The binder covered a largely nonpolar surface of the bacterial cell division protein ZapA, where several helical segments and a pair of strands presented leucine, valine, alanine and phenylalanine side chains, with charged residues nearby. The binder itself was a 63-residue minibinder that approached this surface with two helices and an N-terminal loop.

Target sequence: MSEQIPIDLKVLGHSFRLATTSDQQADLERAADLLNEKYNDFRRKAPRMEPSKLTIMVALELMQEVLAMNKSIQEYEHCERLLSTILEDVKEFS

Starting binder sequence: SPEYFDRETIENIIEGGLRAYRERARRGASEEESFELFLLQLAANKLPAVREARRELEAAEAQ

Predicted complex (target, then binder):
């Protein structure tokens, strides 16, 4: 098992303390910055939208980016099934 | 090609995030916290793949 170290991150308006490996830390920090920028971009476009809905908009844009990394549209159905499983698990946010 | 990612890579990126979500939820994190950490891990998992693809494109362009 890789050695875990504690890091502090701000993600989508919340502060987290996470255990990670030193080689993953830079990518986690960059990922937090990217998510927060997407969130702030949506907030500027829709300043009265509920924070939980802004988070869903960030999730949809990120998932679209991940799916777009594969140009074969015929293959995306498996990725959609995985996404649907995740969204069903987190439906309770509303 | 380097600028395209196969389905297995995409599935691994998403499954890594789902594993992180389920692990945190199992430890008692709120659903909101678990979802936000899923998004963080999903974004973080994408970065190495994009970095490798960019490196390969730059190497090919230099020929």
């Amino acid at each position: 098992m890789s050695e875990q170290i504690p890091i502090d991150l701000k993600v989508l308006g919340h502060s987290f303390r996470l255990a990670t490996t030193s080689d993953q830390q830079a990518d986690l920090e960059r990922a937090a910055d990217l998510l927060n920028e997407k969130y702030n971009d949506f907030r500027r476009k829709a300043p009265r939208m509920e924070p939980s809905k802004l988070t869903i908009m960030v999730a949809l844009e990120l998932m679209q980016e991940v799916l777009a990394m594969n140009k074969s549209i015929q293959e995306y159905e498996h990725c959609e099934r995985l996404l649907s499983t995740i969204l069903e698990d987190v439906k309770e946010f509303s | 090609s380097p600028e395209y990612f196969d389905r297995e890579t995409i599935e691994n990126i998403i499954e890594g995030g789902l594993r992180a979500y389920r692990e945190r939820a199992r430890r008692g994190a709120s659903e909101e916290e678990s979802f936000e950490l899923f998004l963080l891990q999903l974004a973080a998992n994408k970065l190495p793949a994009v970095r490798e693809a960019r490196r390969e494109l730059e190497a090919a362009e230099a020929q």

All structures and outcomes described here were computed, and none was measured in an experiment. Each variant was made from the best design so far, called the parent, and compared with it. Mutations always refer to binder positions.

## Variant 1: L18M

Predicted binding was examined for L18M, and the result was a loss relative to the parent. The leucine, in helix 1, had rested against target I86. Methionine is also nonpolar, but longer and more flexible, and may have fitted less snugly. The variant could not be placed reliably on the target, so that remained an inference, and leucine stayed.

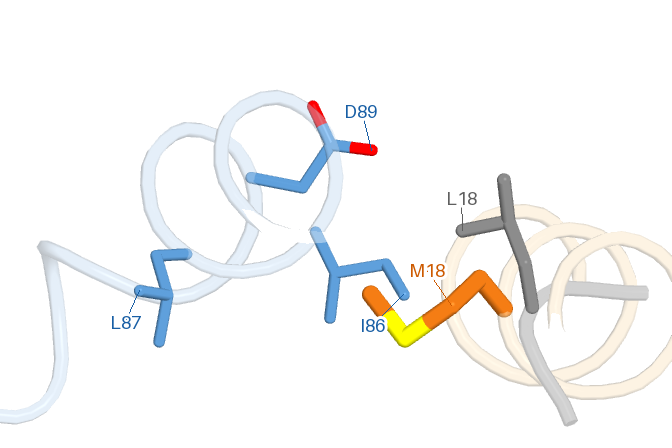
L18M is laid onto the parent's pose near target I86, L87 and D89, with the old side chain gray, the new one orange and target residues blue. Each close-up shows one of several predicted models, with close polar atoms joined by dashes; the text counts only contacts that most of the models share.

## Variant 2: L37M

I'd call L37M a winner for predicted binding, and it became the parent. At this helix 2 position, leucine and methionine both lay against F16 and L18 on a target strand. The unchanged partners did not explain the gain, although methionine's flexible, sulfur-containing side chain often sits well against an aromatic ring.

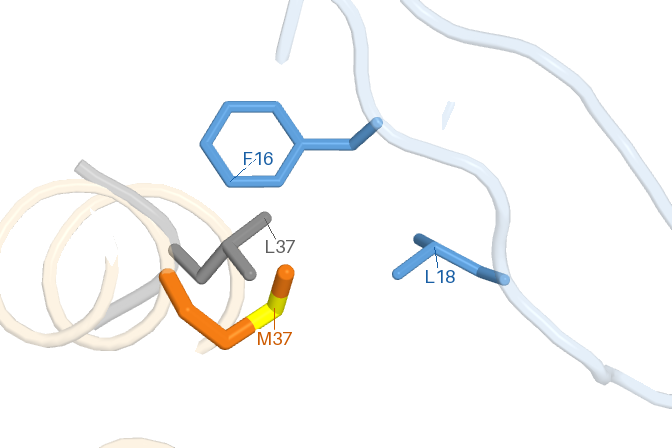
L37M is shown beside target F16 and L18.

## Variant 3: L39N and A43L

The modelled interaction made by the L39N and A43L variant lost a great deal of strength, and the pair was dropped. In the parent's helix 2, L39 had touched target L35 and A59, while A43 had nestled among target A31, L35 and L62. No dependable pose emerged for the variant. Asparagine may have buried an amide without partners, or leucine may have crowded a space suited to alanine, but the two effects could not be separated.

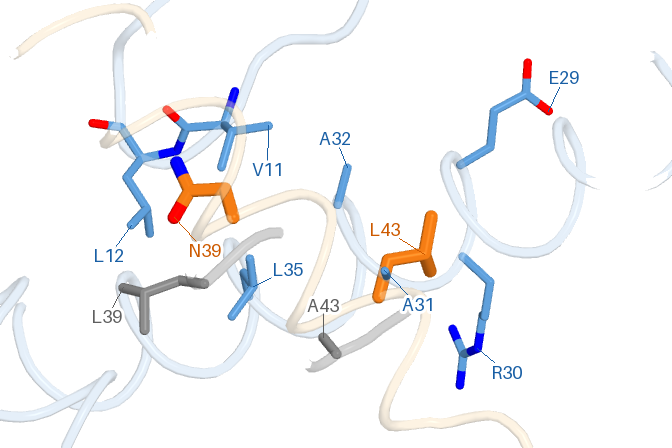
L39N and A43L are laid onto the parent's pose near target V11, L12, A31 and L35.

## Variant 4: K46L

K46L appeared to impair predicted binding severely and was not kept. The helix 2 lysine had formed a salt bridge with target E65 and leaned on target M69. Leucine offered a hydrocarbon surface but no charge, so the missing salt bridge was a likely cause, though the variant's placement was too uncertain to confirm it.

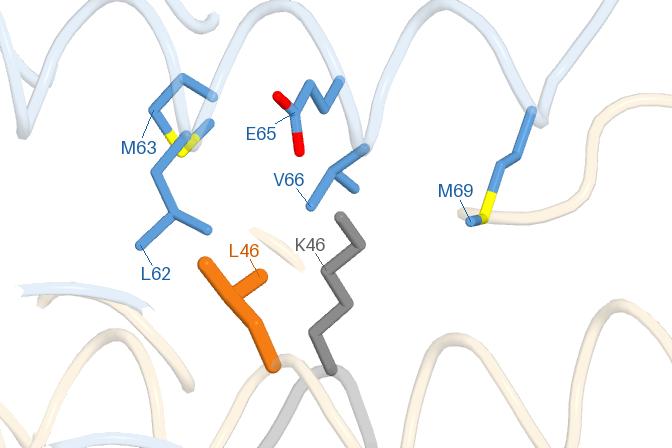
K46L is shown with target L62, E65, V66 and M69.

## Variant 5: L40Y

Our calculations indicated that L40Y strongly disfavored complex formation, so leucine remained. It had reached from helix 2 into a pocket lined by target L9, V11, L28, A31, A32 and L35. The tyrosine variant had no trustworthy pose. Its particular shape, or a hydroxyl group stranded among hydrocarbons, may have suited the pocket poorly.

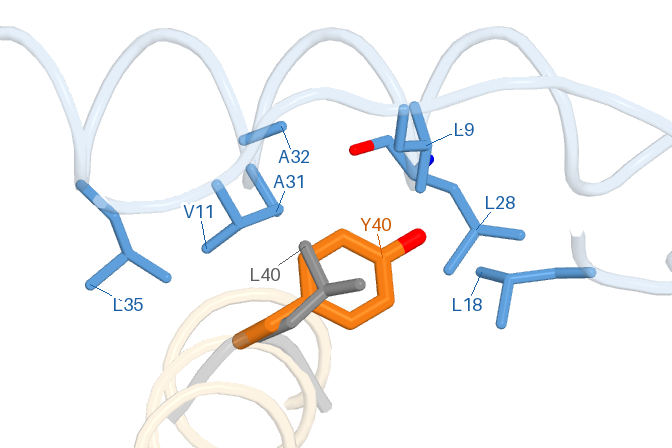
L40Y is shown among target L9, V11, L28, A31, A32 and L35.

## Variant 6: I14A and L18Y

For I14A with L18Y, the result was a large loss of predicted binding, and neither went forward. In helix 1, I14 had met target V66 and binder L18 had met target I86. Alanine removed nonpolar surface at one site while tyrosine added bulk and polarity at the other. With both changed and no reliable pose, the cause could not be assigned.

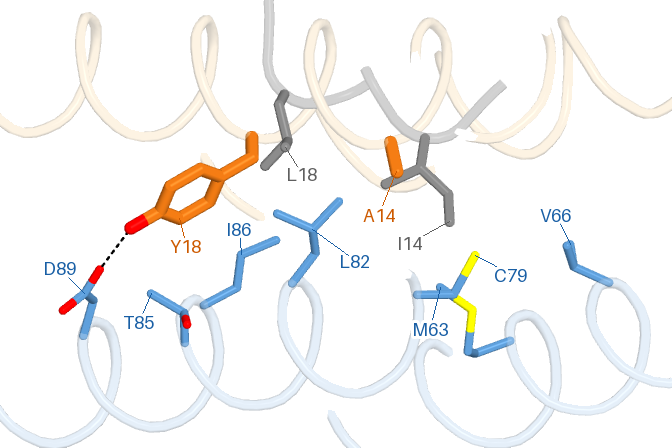
I14A and L18Y are shown with target V66, L82 and I86.

## Variant 7: L40V

I'd call L40V a loser for predicted binding, and the parent stood. Valine preserved the nonpolar character of the leucine that had sat between target V11, L28, L35 and their neighbors. Being shorter and branched nearer the backbone, it probably underfilled the pocket, although this complex also could not be modelled with confidence.

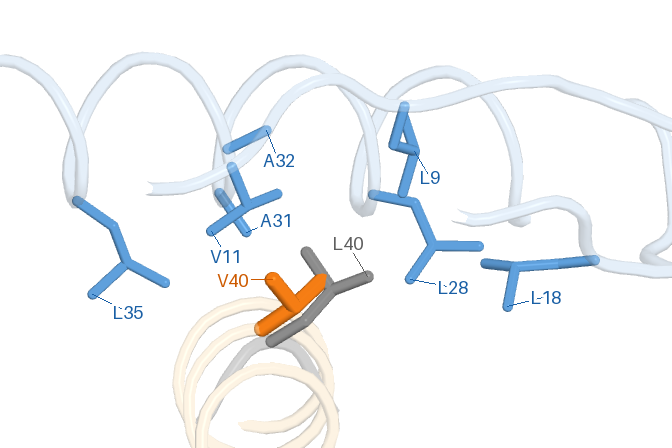
L40V is shown among target V11, L28, A31, A32 and L35.

## Variant 8: F5L and R7P

With F5L and R7P, the computed interaction lost strength against the parent, and the variant was set aside. Leucine at loop position 5 kept the packing and backbone hydrogen bond with target M69, but the hydrogen bond to target N70 disappeared. Position 7, in helix 1, only grazed target N70 as either residue.

Elsewhere, binder I13 lost contact with target M69, and binder I14 and L42 with target V66. This suggested a shift in how the binder sat, which could not be traced to either mutation alone.

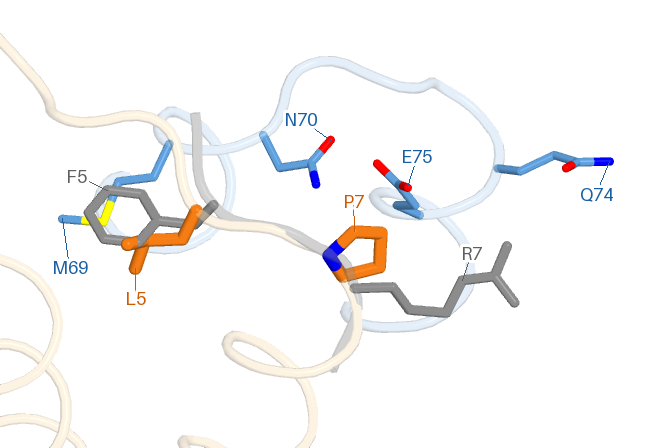
F5L and R7P are shown with target M69, N70, Q74 and E75.

## Variant 9: R24W

R24W appeared to improve predicted binding and was carried forward. The helix 1 arginine had donated a hydrogen bond to the backbone of target R17. Tryptophan instead lay against target F16 and L18, and binder M37 gained a contact with target V11. Covering these nonpolar strand residues with a broad ring was probably worth more than a hydrogen bond for which water could compete.

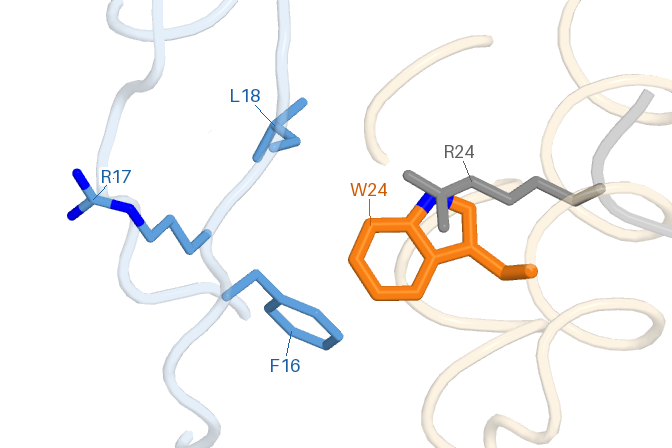
R24W is shown beside target F16, R17 and L18.

## Variant 10: E3V and F5L

Our calculations indicated that E3V with F5L strongly favored complex formation, and both entered the parent. In the N-terminal loop, E3 had made no lasting contact, and valine only brushed target M69. Leucine at position 5 retained the packing and backbone hydrogen bond with target M69 and added a backbone hydrogen bond to target N70. Binder V50 also reached target M69, while binder I10 left it and binder L42 left target V66.

These modest changes did not readily explain so large a gain. F5L had now appeared in a losing pair and a winning pair, on different parents, so its own contribution remained unknown.

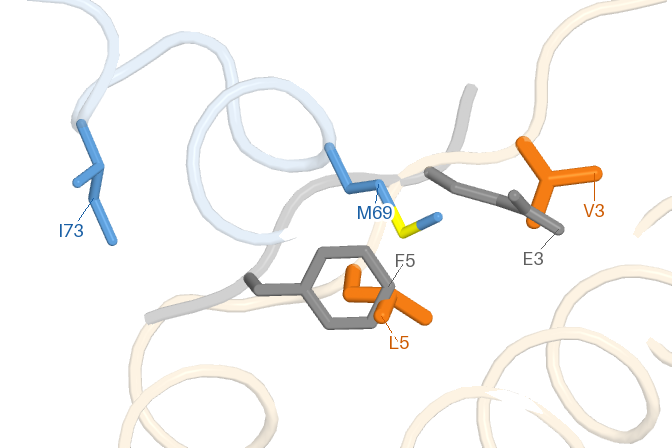
F5L and E3V are shown with target M69 and I73.

## Variant 11: E36I and L42V

Predicted binding was examined for E36I with L42V, and the result was a gain, making this the new parent. In helix 2, E36 had touched target L12, H14 and F16 and hydrogen-bonded to the histidine. Isoleucine gave up that bond, kept the neighbors and added target V11. Valine at position 42 held on to target L62 and added M63.

Nearby, binder F38 gained target M63, binder L39 traded target L35 for L62, and binder M37 lost target V11. In the loop, L5 switched a backbone hydrogen bond from target N70 to K71. Removing a charge from mostly nonpolar surroundings plausibly helped, but neither mutation was tested alone.

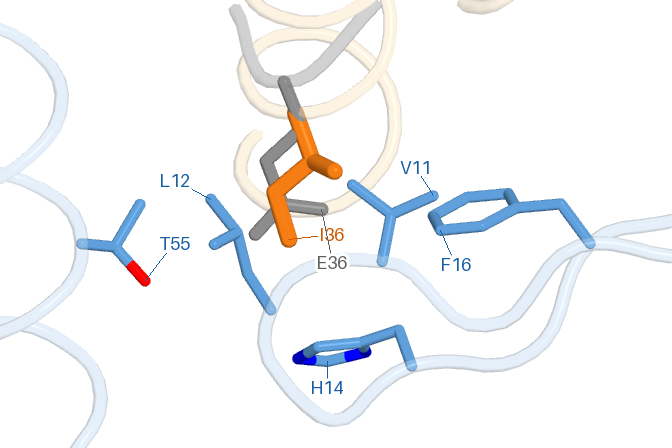
E36I is shown with target V11, L12, H14 and F16.

## Variant 12: R7K and I36V

I'd call R7K with I36V neutral for predicted binding, so the parent was retained. The arginine had lain against target H78 and hydrogen-bonded to it, whereas lysine merely skimmed target N70. Valine at position 36 kept target V11, L12 and F16 but lost H14. Either the histidine contacts mattered little, or new ones compensated, such as a hydrogen bond from binder E32 to target S52.

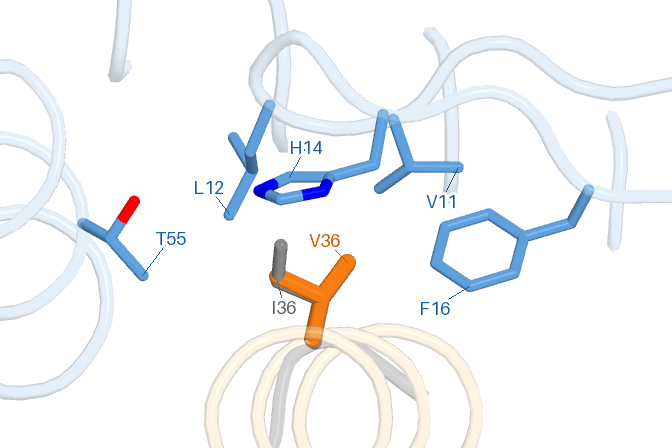
I36V is shown with target V11, L12, H14 and F16.

## Variant 13: Y4F and R7P

The modelled interaction made by the Y4F and R7P variant kept about the strength of the parent, which stayed in place. Phenylalanine in the loop met target M69 and K71 as tyrosine had, suggesting that the hydroxyl was dispensable. Proline gave up target H78 for a glancing contact with target N70. Its tolerance here cautioned against blaming proline alone for variant 8.

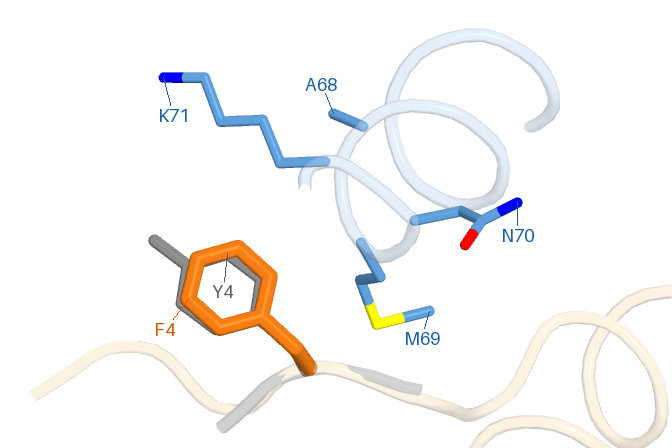
Y4F is shown with target A68, M69, N70 and K71.

## Variant 14: R7M

R7M appeared to have no appreciable effect on predicted binding and was not adopted. Methionine exchanged the contacts with target H78 for one with target I73, while binder I10 gained target V66. This single mutation supported the inference that the arginine's hydrogen bond was replaceable.

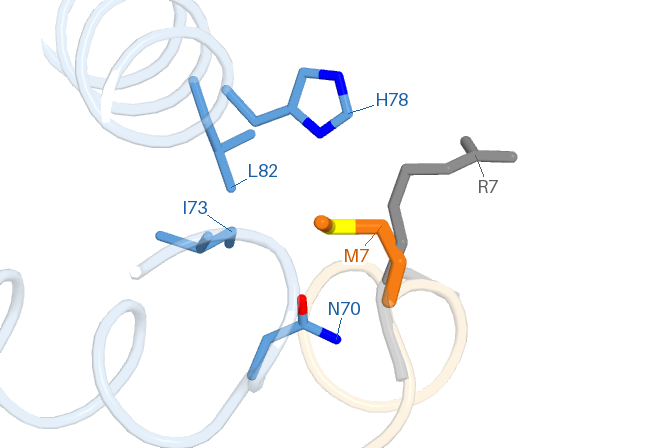
R7M is shown with target N70, I73, H78 and L82.

## Variant 15: L47I

Our calculations indicated that L47I was neutral toward complex formation, and leucine stayed. Both helix 2 side chains lay along target D27 and R30, and isoleucine also reached target A31. This partly polar site seemed to accept either branching pattern.

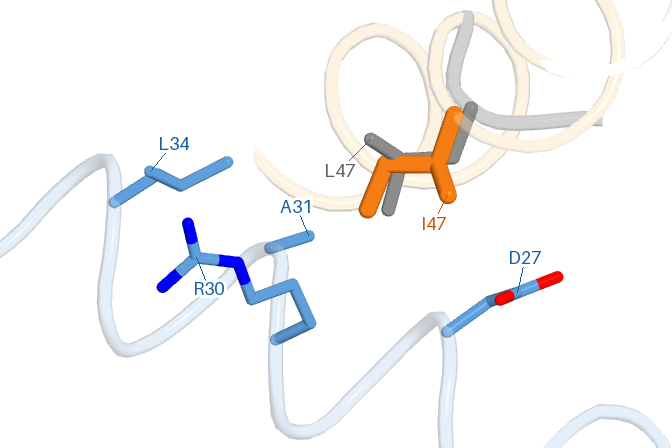
L47I is shown with target D27, R30, A31 and L34.

## Variant 16: I36V and L40W

For I36V with L40W, predicted binding came out level with the parent, and neither was kept. Valine again lost target H14. Tryptophan retained target V11, L28, A31 and A32, lost L35, reached target L9 and L18, and hydrogen-bonded to the backbone of target L28. Binder A44 lost its contact with that leucine.

The pocket could therefore hold a large ring, at least in this background, so size alone was a poor explanation for L40Y. Tryptophan may have been tolerated because its polar group found a partner.

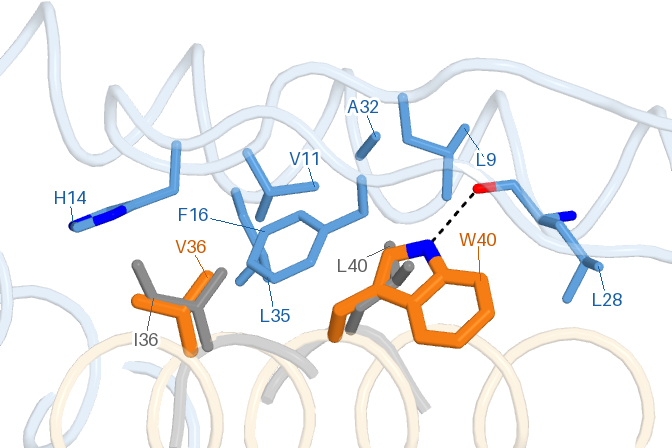
L40W and I36V are shown with target L9, V11, H14, F16 and L28.

## Variant 17: L39I

I'd call L39I neutral for predicted binding, leaving the parent unchanged. Isoleucine stayed against target A59 and exchanged target L62 for L35. One nonpolar contact apparently substituted for another, consistent with this helix 2 position favoring hydrophobic character over an exact shape.

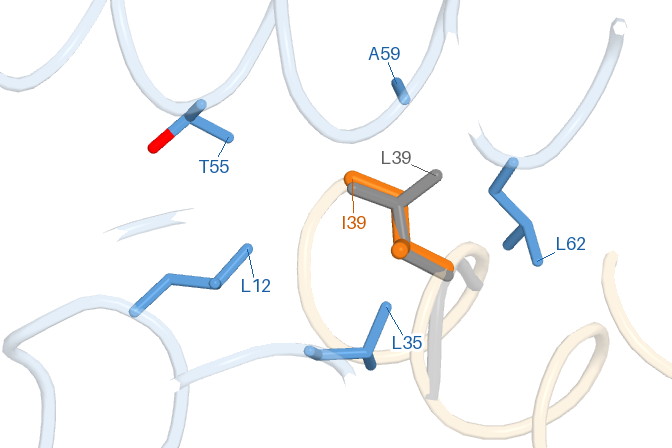
L39I is shown with target L35, A59 and L62.

## Variant 18: D6S and K46R

With D6S and K46R, the computed interaction roughly matched the parent's, and the pair was not taken forward. Loop position 6 moved from a faint contact with target K71 to one with N70. Arginine at position 46 preserved both the salt bridge to target E65 and the contact with target M69. Set beside K46L, this suggested that positive charge was the important feature.

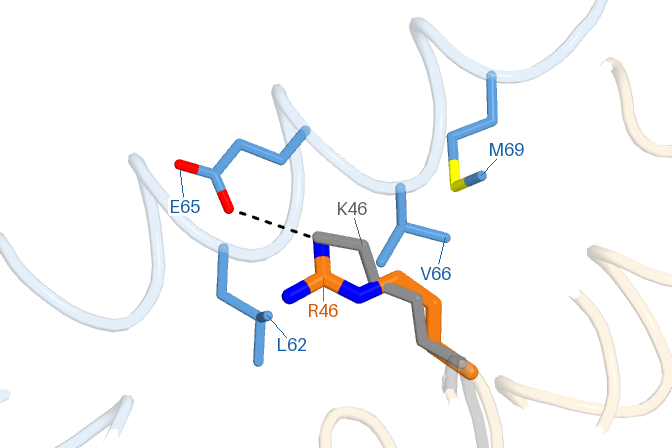
K46R is shown with target L62, E65, V66 and M69.

## Variant 19: M37I

M37I appeared to leave predicted binding essentially unchanged, and methionine remained. Both residues rested on target F16. Methionine's sulfur and flexibility were thus not required in this parent, perhaps because binder W24 now covered the same patch.

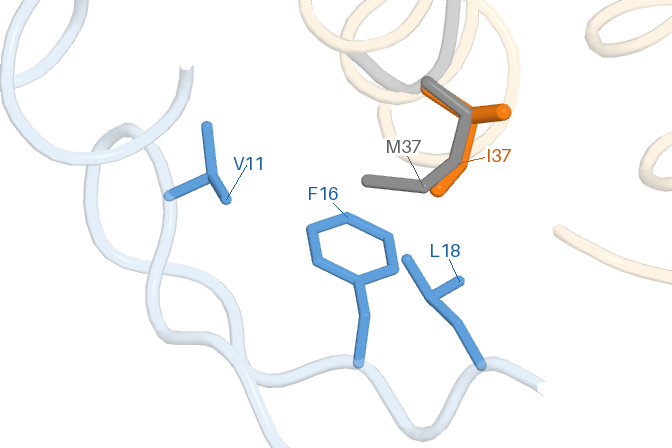
M37I is shown with target V11, F16 and L18.

## The resulting design

The best design overall was variant 11, which carried E3V, F5L, R24W, E36I, M37 from the L37M mutation, and L42V. It ranked far above the start in predicted binding, and its interface was modelled with confidence.

Final binder sequence: SPVYLDRETIENIIEGGLRAYREWARRGASEEESFIMFLLQVAANKLPAVREARRELEAAEAQ

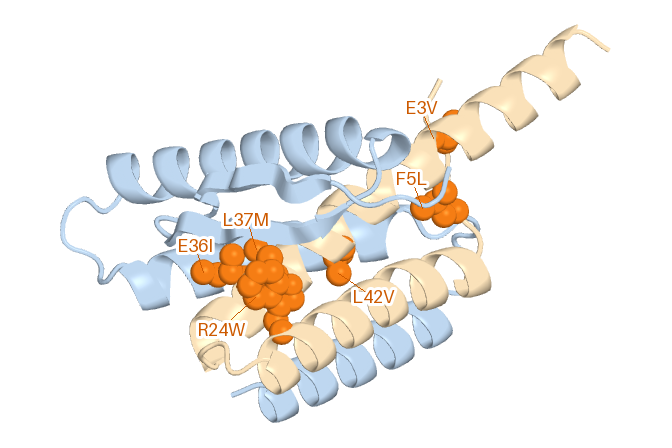
The whole final complex is shown with the target pale blue, the binder pale orange and the side chains that differ from the start as orange spheres.

## What ZapA wanted from a binder

The predictions favored a nonpolar face on binder helix 2, built from F35, I36, M37, F38, L39, L40, V42 and A43. Position 40 suited leucine in the pocket around target V11 and L28, and tolerated tryptophan alongside I36V. Position 36 accepted isoleucine or valine, position 37 methionine or isoleucine, and position 39 leucine or isoleucine. From helix 1, the predictions favored tryptophan at position 24, over target F16 and L18, and leucine at binder position 18.

Polar contacts bordered this face. A positive side chain at binder position 46 paired with target E65, binder R51 paired with target D27, and the loop backbone at position 5 hydrogen-bonded to target M69 and K71. That loop did best with valine at position 3 and leucine at position 5 together, while nearby position 7 was permissive in the final background.

The predictions argued against replacing the charge at position 46 with leucine, placing valine or tyrosine at position 40, or using methionine at position 18. They also strongly disfavored L39N with A43L, and I14A with L18Y, pairs that changed both the size and the polarity of side chains facing the target's nonpolar surface.